# Mutating a minibinder against ribosomal RNA large subunit methyltransferase H

The target is ribosomal RNA large subunit methyltransferase H from Acetivibrio thermocellus.

Target sequence: MRITIIAVGKIKEKYLKEGINEYSKRLSRYCKLEIIEVEDEHAPDNLSSLEEQQVKKREAERVVKRLKEGTLLVVLDVRGSKMSSEELARKLESFFISGKSHVTFVIGGSLGIDKELLNMADFSLSLSDMTFPHQLTRLILLEQLYRSFKIINGEPYHR

Starting binder: SEDAEEAEEALREFAAFIAEEGGLSREEIASILLALYRARYEDGDEEEFNRLKRRLEELLLATGNKDLQRVAEIMMPVLFGLDLDEPVFDFR

Predicted complex (target, then binder):
């Protein structure tokens, strides 16, 4: 069972790096986890709509280059399917039971996900209606994946 | 003290997020988070840390925003170096 996370941009904050590393270690007991960072585009505050589309497209091209053939592609998007932790755990379990051996999650940059990448996705996931600082999304996803495996295996977790 | 400035910036950013999503006072949440940092990393005052943590818990519970409560539970161990296997809050 393999999970790949492709994230646009780097984690800059030390506390986030440490938290991400700890969840990654914990997840290694349940899956083969890989986190791939692709370079974001510098995006000044006053971009036109067209310039924003071009930034997202270039970032998406870097993501697509890292996708492996046959992966089940999940894109994180605020307009995606909202799920409770139990629903997400059951969704992940259903992928693995159905013989999907590799799942890839994509986290976009600060401007979001290019439309063509959204159209490629097998599934779009919304972690919450809240607007997160974009670096926080990776930590939240890792925690949700860890929680999902605890639920799947019937193991205790502090929530 | 680049680490201290980085920590303060992170705590203020998180406070702004909690305040906006929870309909809470940004200044109050920032004050609590900064005091938590001092209790944890400067004073080593576990009793004060737990008191402030319970105060934050009460404010978060009052929001009724379960997604915000979950995010706060994720962030607290990361921000303050707590054991990920131990509960932070009791929102029951």
């Amino acid at each position: 069972m393999r999970i790949t996370i492709i994230a646009v941009g780097k984690i800059k904050e030390k506390y986030l790096k440490e938290g991400i590393n700890e969840y990654s270690k914990r997840l290694s007991r349940y899956c083969k986890l890989e986190i791939i960072e692709v370079e974001d585009e510098h995006a000044p505050d006053n971009l036109s709509s067209l310039e924003e589309q071009q930034v997202k497209k270039r970032e998406a091209e870097r993501v697509v280059k890292r996708l492996k053939e046959g992966t089940l592609l999940v894109v994180l998007d605020v307009r995606g399917s909202k799920m409770s932790s139990e629903e997400l755990a059951r969704k992940l379990e259903s992928f693995f039971i159905s013989g999907k051996s590799h799942v890839t999650f994509v986290i976009g940059g600060s401007l979001g996900i290019d439309k063509e990448l959204l159209n490629m996705a097998d599934f779009s996931l919304s972690l919450s209606d809240m607007t997160f600082p974009h670096q926080l999304t990776r930590l939240i996803l890792l925690e949700q994946l860890y929680r999902s495996f605890k639920i799947i295996n019937g193991e205790p977790y502090h929530r | 003290s680049e680490d201290a400035e980085e920590a303060e910036e992170a705590l203020r950013e998180f406070a702004a997020f909690i305040a906006e999503e929870g309909g809470l006072s940004r200044e109050e949440i920032a004050s609590i988070l900064l005091a938590l940092y001092r209790a944890r990393y400067e004073d080593g005052d576990e009793e004060e840390f737990n008191r402030l943590k319970r105060r934050l818990e009460e404010l978060l519970l009052a929001t009724g925003n379960k997604d915000l409560q979950r995010v706060a539970e994720i962030m607290m161990p990361v921000l303050f170096g707590l054991d990920l296997d131990e509960p932070v809050f009791d929102f029951r």

Every structure and outcome here reflects a computer's prediction of the interface, and none was measured in a lab.

## The binder's loops and helix 1

Q: Does the binder mutation N65H strengthen the predicted hold on the target?

A: No, predicted binding stays roughly where it was. In the loop before helix 4, N65 only grazes the target's M130, whereas the histidine ring rests against it. The binder's D67 meanwhile loses its own packing on M130, so one contact may simply replace another. The starting design stays.

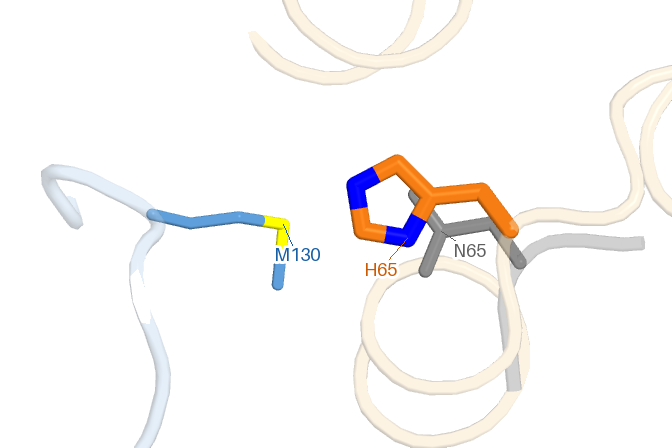
N65H beside the target's M130, with the old side chain in gray, the new one in orange and target residues in blue. These views use one predicted model apiece and draw its polar contacts as dashes; the text follows the consensus of the predictions, so the two can differ.

Q: Would the F91Y mutant be predicted to bind better or worse than the starting design?

A: Neither; about the same. Position 91 lies in the binder's tail, and neither ring keeps a lasting contact with the target, so the added hydroxyl apparently has nothing to offer. F91 is retained.

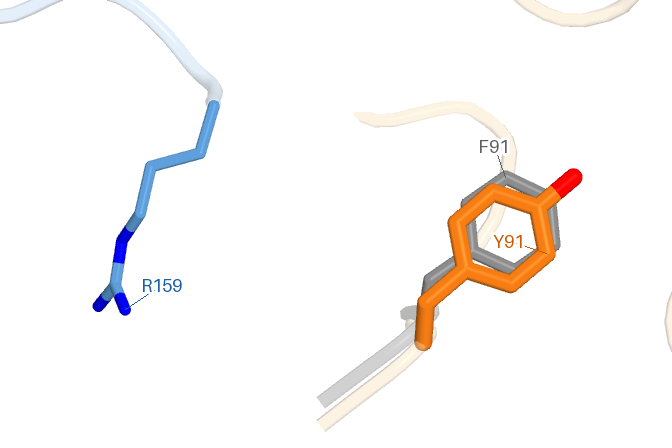
F91Y, shown with the target's R159.

Q: Would you expect E21F and L84I together to loosen the binder's hold?

A: No, they are predicted to tighten it. On helix 1, both E21 and F21 lie against the target's M130, but an aromatic ring is a more natural partner for methionine than a carboxylate is. In the loop after helix 4, I84 keeps leucine's packing on the target's E22, Y23 and R26 and adds a backbone hydrogen bond to H158.

Elsewhere, the binder's R70 gains a hydrogen bond to the backbone of the target's L127, and the binder's D85 gains one to the target's Y146. We cannot divide the credit between the mutations. Both go forward in the best design so far.

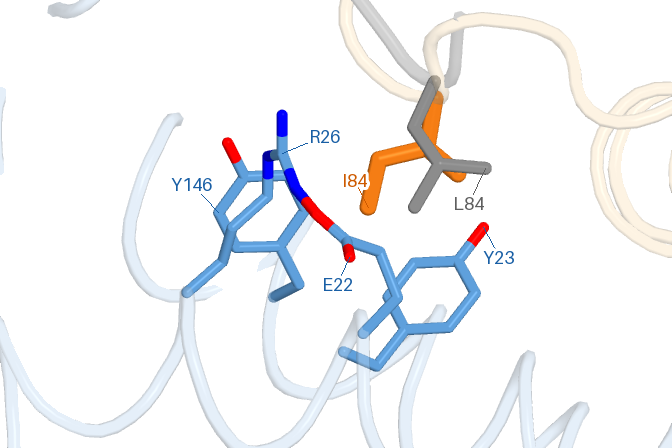
L84I among the target's E22, Y23, R26 and Y146.

Q: Does I84P strengthen the modelled grip?

A: No, predicted binding gets weaker. Isoleucine spans the target's E22, Y23 and R26, while proline packs only against R26, and the backbone hydrogen bond shifts from H158 to R159. The binder's R70 also loses its bond to the target's L127. Proline's compact ring probably covers too little of this patch, and it may constrain the loop. I84 stays.

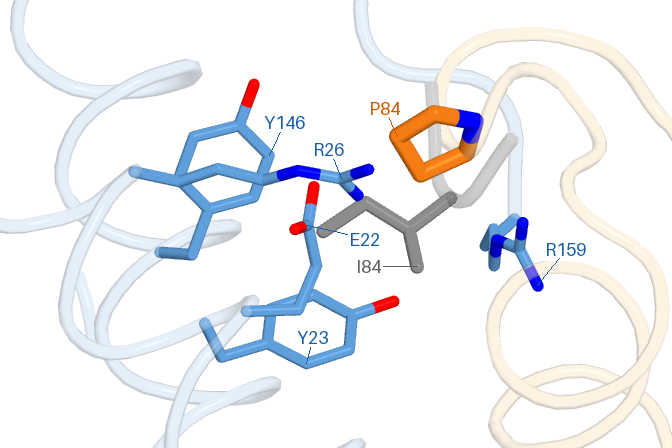
I84P with the target's E22, Y23, R26, Y146 and R159.

## Helices 4 and 1

Q: Would a mutant with D67S and I74V be predicted to bind better or worse than the best design so far?

A: Worse. Both positions are on helix 4. D67 hydrogen-bonds to the target's S128 and leans on M130, and serine gives these up for F132. V74 still meets the target's L139 and E143 but exchanges I140 for Y23. Being a carbon shorter than isoleucine, valine may fill this largely nonpolar site less well, though either mutation could be responsible. Neither is kept.

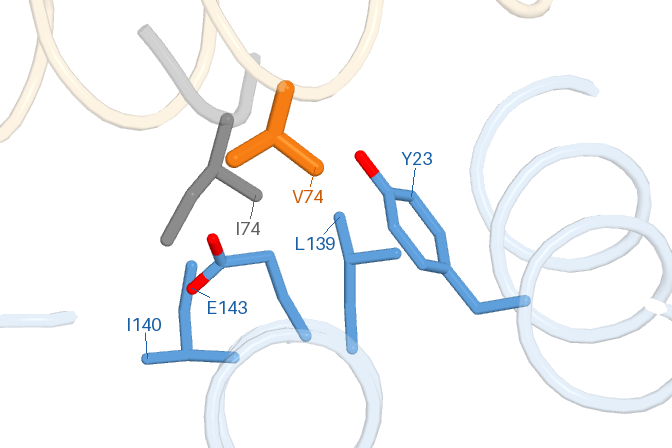
I74V against the target's Y23, L139, I140 and E143.

Q: Would you expect E6A with L68E to loosen the hold?

A: Yes, the predicted hold is far looser. On helix 1, E6 hydrogen-bonds to the backbone of the target's K14, albeit near the like-charged E13. Alanine cannot make that bond. On helix 4, L68 packs against the target's M130, while glutamate finds no stable partner. Putting a charge beside a nonpolar patch is plausibly costly, but the two losses cannot be separated. Both mutations are dropped.

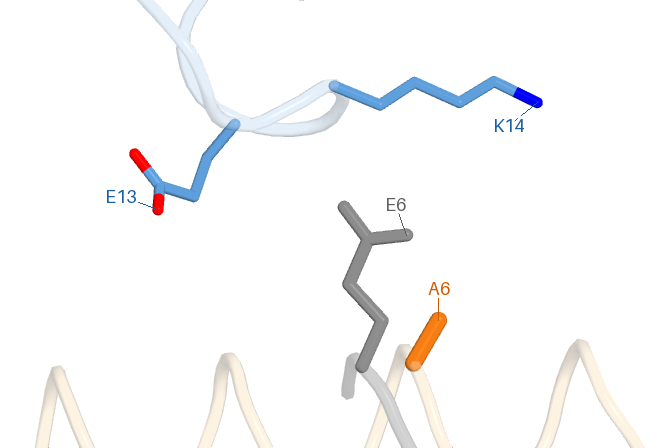
E6A near the target's E13 and K14.

Q: Does pairing F21L with V71I strengthen predicted binding?

A: No, the modelled binding weakens. Leucine at 21 loses the phenylalanine's contact with the target's M130. On helix 4, I71 keeps valine's contact with the target's F132 and also reaches L136. The missing ring is a reasonable suspect, although the bulkier residue at 71 could contribute. F21 and V71 remain.

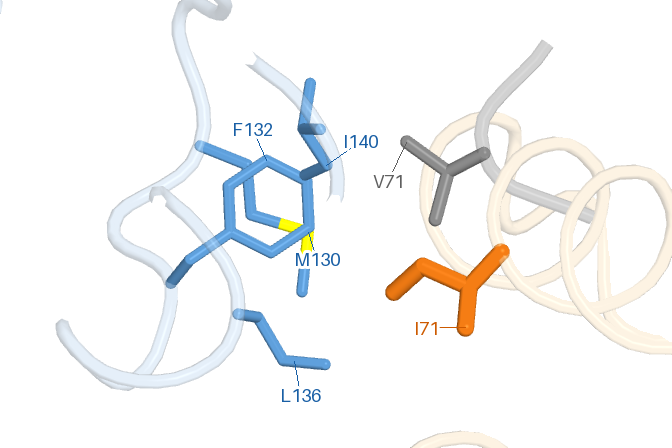
V71I with the target's M130, F132, L136 and I140.

Q: Would the D67E mutant be expected to bind better or worse than the best design so far?

A: Neither; the prediction is about the same. The longer acid keeps the hydrogen bond to the target's S128, forms a salt bridge with K82 and bonds to the backbone of D129. It also leaves M130 and brings its negative charge close to that of D129, so gains and costs may cancel. D67E is not adopted.

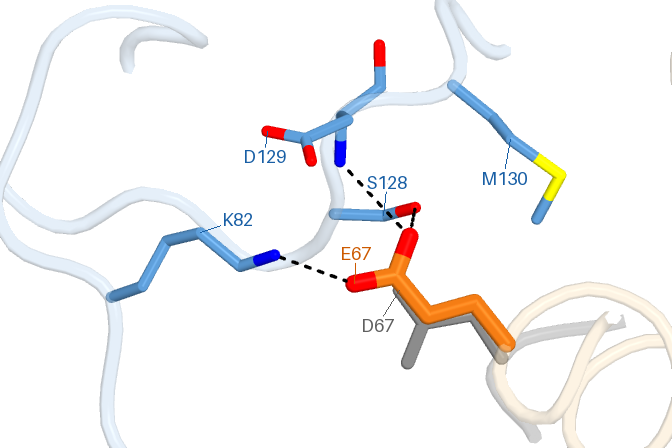
D67E among the target's K82, S128, D129 and M130.

Q: Would you expect A10N plus V71H to loosen the hold?

A: No, the predicted hold is essentially unchanged. On helix 1, asparagine rests on the target's Y15 just as alanine does. H71 gives up the target's F132, packs against Y15 and L136, and hydrogen-bonds to Y15. A polar ring seems tolerable here, perhaps because it finds a bonding partner. Neither mutation goes forward.

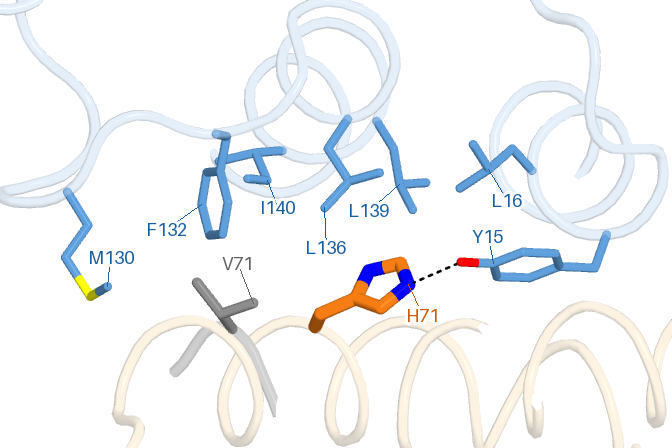
V71H with the target's Y15, L16, M130, F132, L136, L139 and I140.

Q: Do D3T and L68F strengthen the modelled hold?

A: No, predicted binding gets much weaker. Near the start of helix 1, D3 only brushes the target's K14, and threonine loses even that. F68 scarcely reaches the target's M130, where leucine packs well. Since D3 makes so little contact, suspicion falls on position 68, where size and shape may matter as well as hydrophobicity. That remains an inference from a double mutant, and both mutations are discarded.

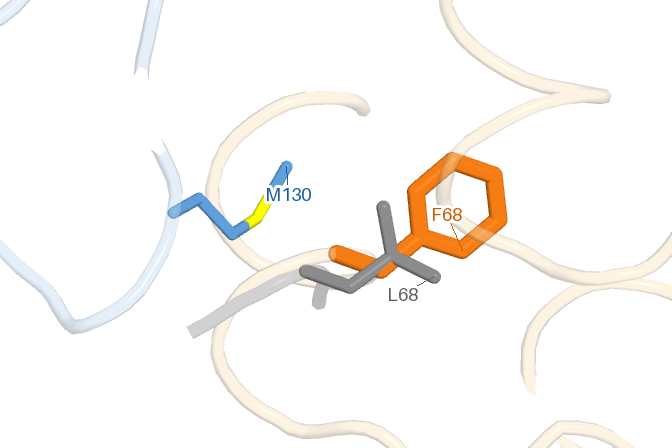
L68F beside the target's M130.

## The loop after helix 4

Q: Would the D83E mutant be predicted to bind better or worse than the best design so far?

A: Neither; it comes out about level. Both acids form a salt bridge with the target's R26, so this loop position seems to accept either length. D83 stays.

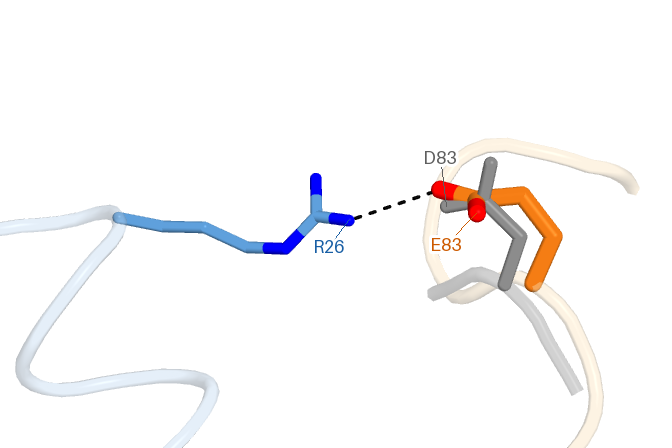
D83E next to the target's R26.

Q: Would you expect D85N to loosen the hold?

A: Yes, it loosens in the prediction. Asparagine keeps the hydrogen bond to the target's Y146 but loses aspartate's salt bridge and packing with R26. The binder's R70 also lets go of the target's L127. Because aspartate and asparagine are so alike in shape, the lost negative charge is the likely cause. D85 stays.

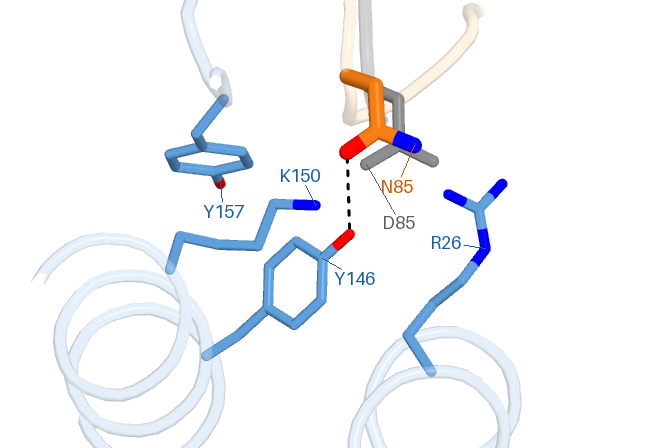
D85N with the target's R26, Y146, K150 and Y157.

## Helix 4 and its neighbors

Q: Does D67N strengthen the predicted hold on the target?

A: Yes, it strengthens the computed binding. N67 leaves the target's S128 and M130 and settles against F132. The binder's F21 also gains contact with F132, and the binder's E9 with the target's K14. A neutral amide may sit beside an aromatic ring more comfortably than an acid does.

Serine also reached F132, in a mutant that fared worse but carried I74V too, so that contact alone guarantees nothing. D67N joins E21F and L84I in the best design so far.

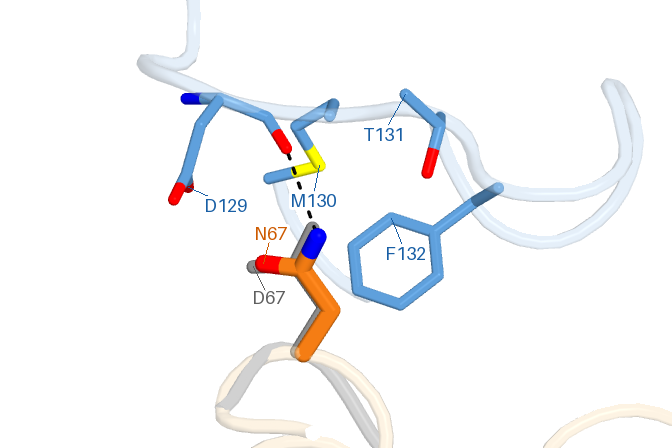
D67N, with the old binder laid onto the new pose, beside the target's D129, M130, T131 and F132.

Q: Would a mutant with E73N and E86K be expected to bind better or worse than the best design so far?

A: Neither; the two are predicted to bind about equally. Position 73 on helix 4 has no consistent target contact with either side chain, and loop position 86 only skims the target's H158 whatever its charge. Both are probably too peripheral to matter much, and neither mutation is kept.

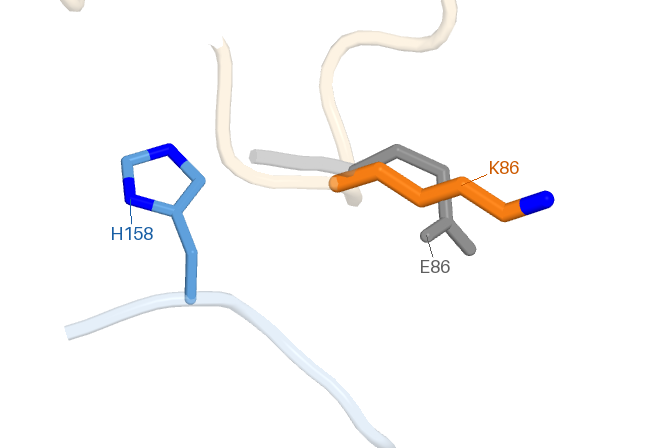
E86K near the target's H158.

Q: Would you expect F21V with L68Y to loosen the hold?

A: Yes, the predicted loss is large. F21 now packs on the target's F132 and P133, and the smaller valine reaches neither. L68 touches F132 only lightly, and tyrosine makes no lasting contact. The lost ring at 21 could explain the drop, but every mutant that replaces L68 fares far worse, always alongside another change. Leucine may support the binder's own packing, which these contacts cannot show. Both mutations are rejected.

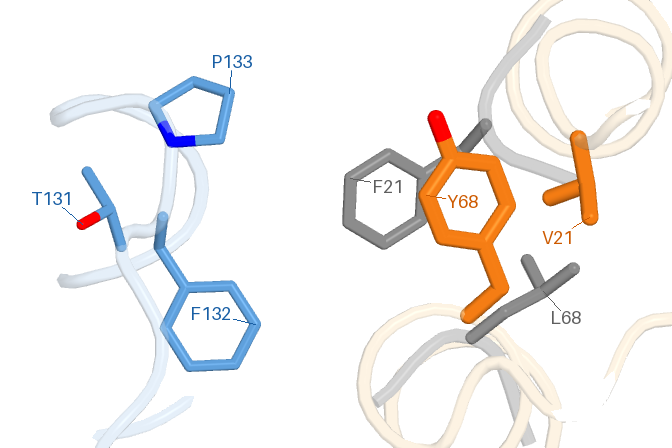
F21V and L68Y with the target's T131, F132 and P133.

## What the target wants

The best design overall carries E21F, D67N and L84I. It is predicted to bind better than the starting design, with a confidently modelled interface.

Final binder: SEDAEEAEEALREFAAFIAEFGGLSREEIASILLALYRARYEDGDEEEFNRLKRRLEELLLATGNKNLQRVAEIMMPVLFGLDIDEPVFDFR

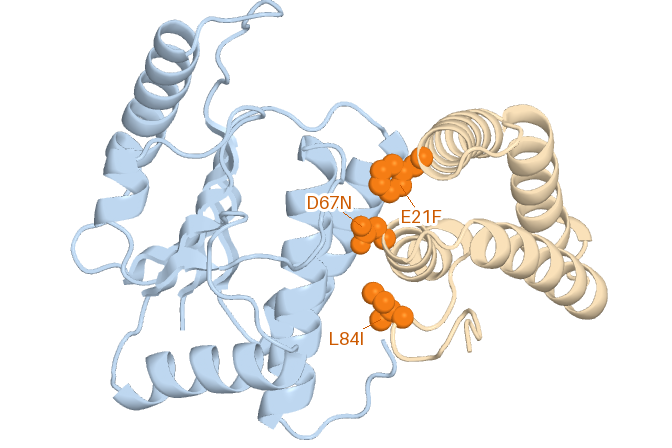
The whole final complex, with the target in pale blue, the binder in pale orange and the side chains that differ from the start as orange spheres.

The predictions favor a broad nonpolar face. The binder's A10, F14, F17 and M75 gather around the target's Y15, while I74 meets Y23 and L139, and V78 lies over G19. Of these, only positions 10 and 74 were varied.

Near the target's F132, they favor an aromatic ring at binder position 21, a neutral asparagine at 67 and leucine at 68, though the evidence for 21 and 68 comes from double mutants. In the loop, they favor a branched hydrophobic residue at 84, against the target's E22, Y23 and R26. They also favor an acid at 85, which in the final model pairs with the target's K150 and Y146.

The changes to avoid, on these predictions, are proline at 84, removing the charge at 85, and probably shrinking F21 or I74 or swapping L68 for a charged or aromatic residue. The mutations tried at 65, 73, 83, 86 and 91 make little predicted difference.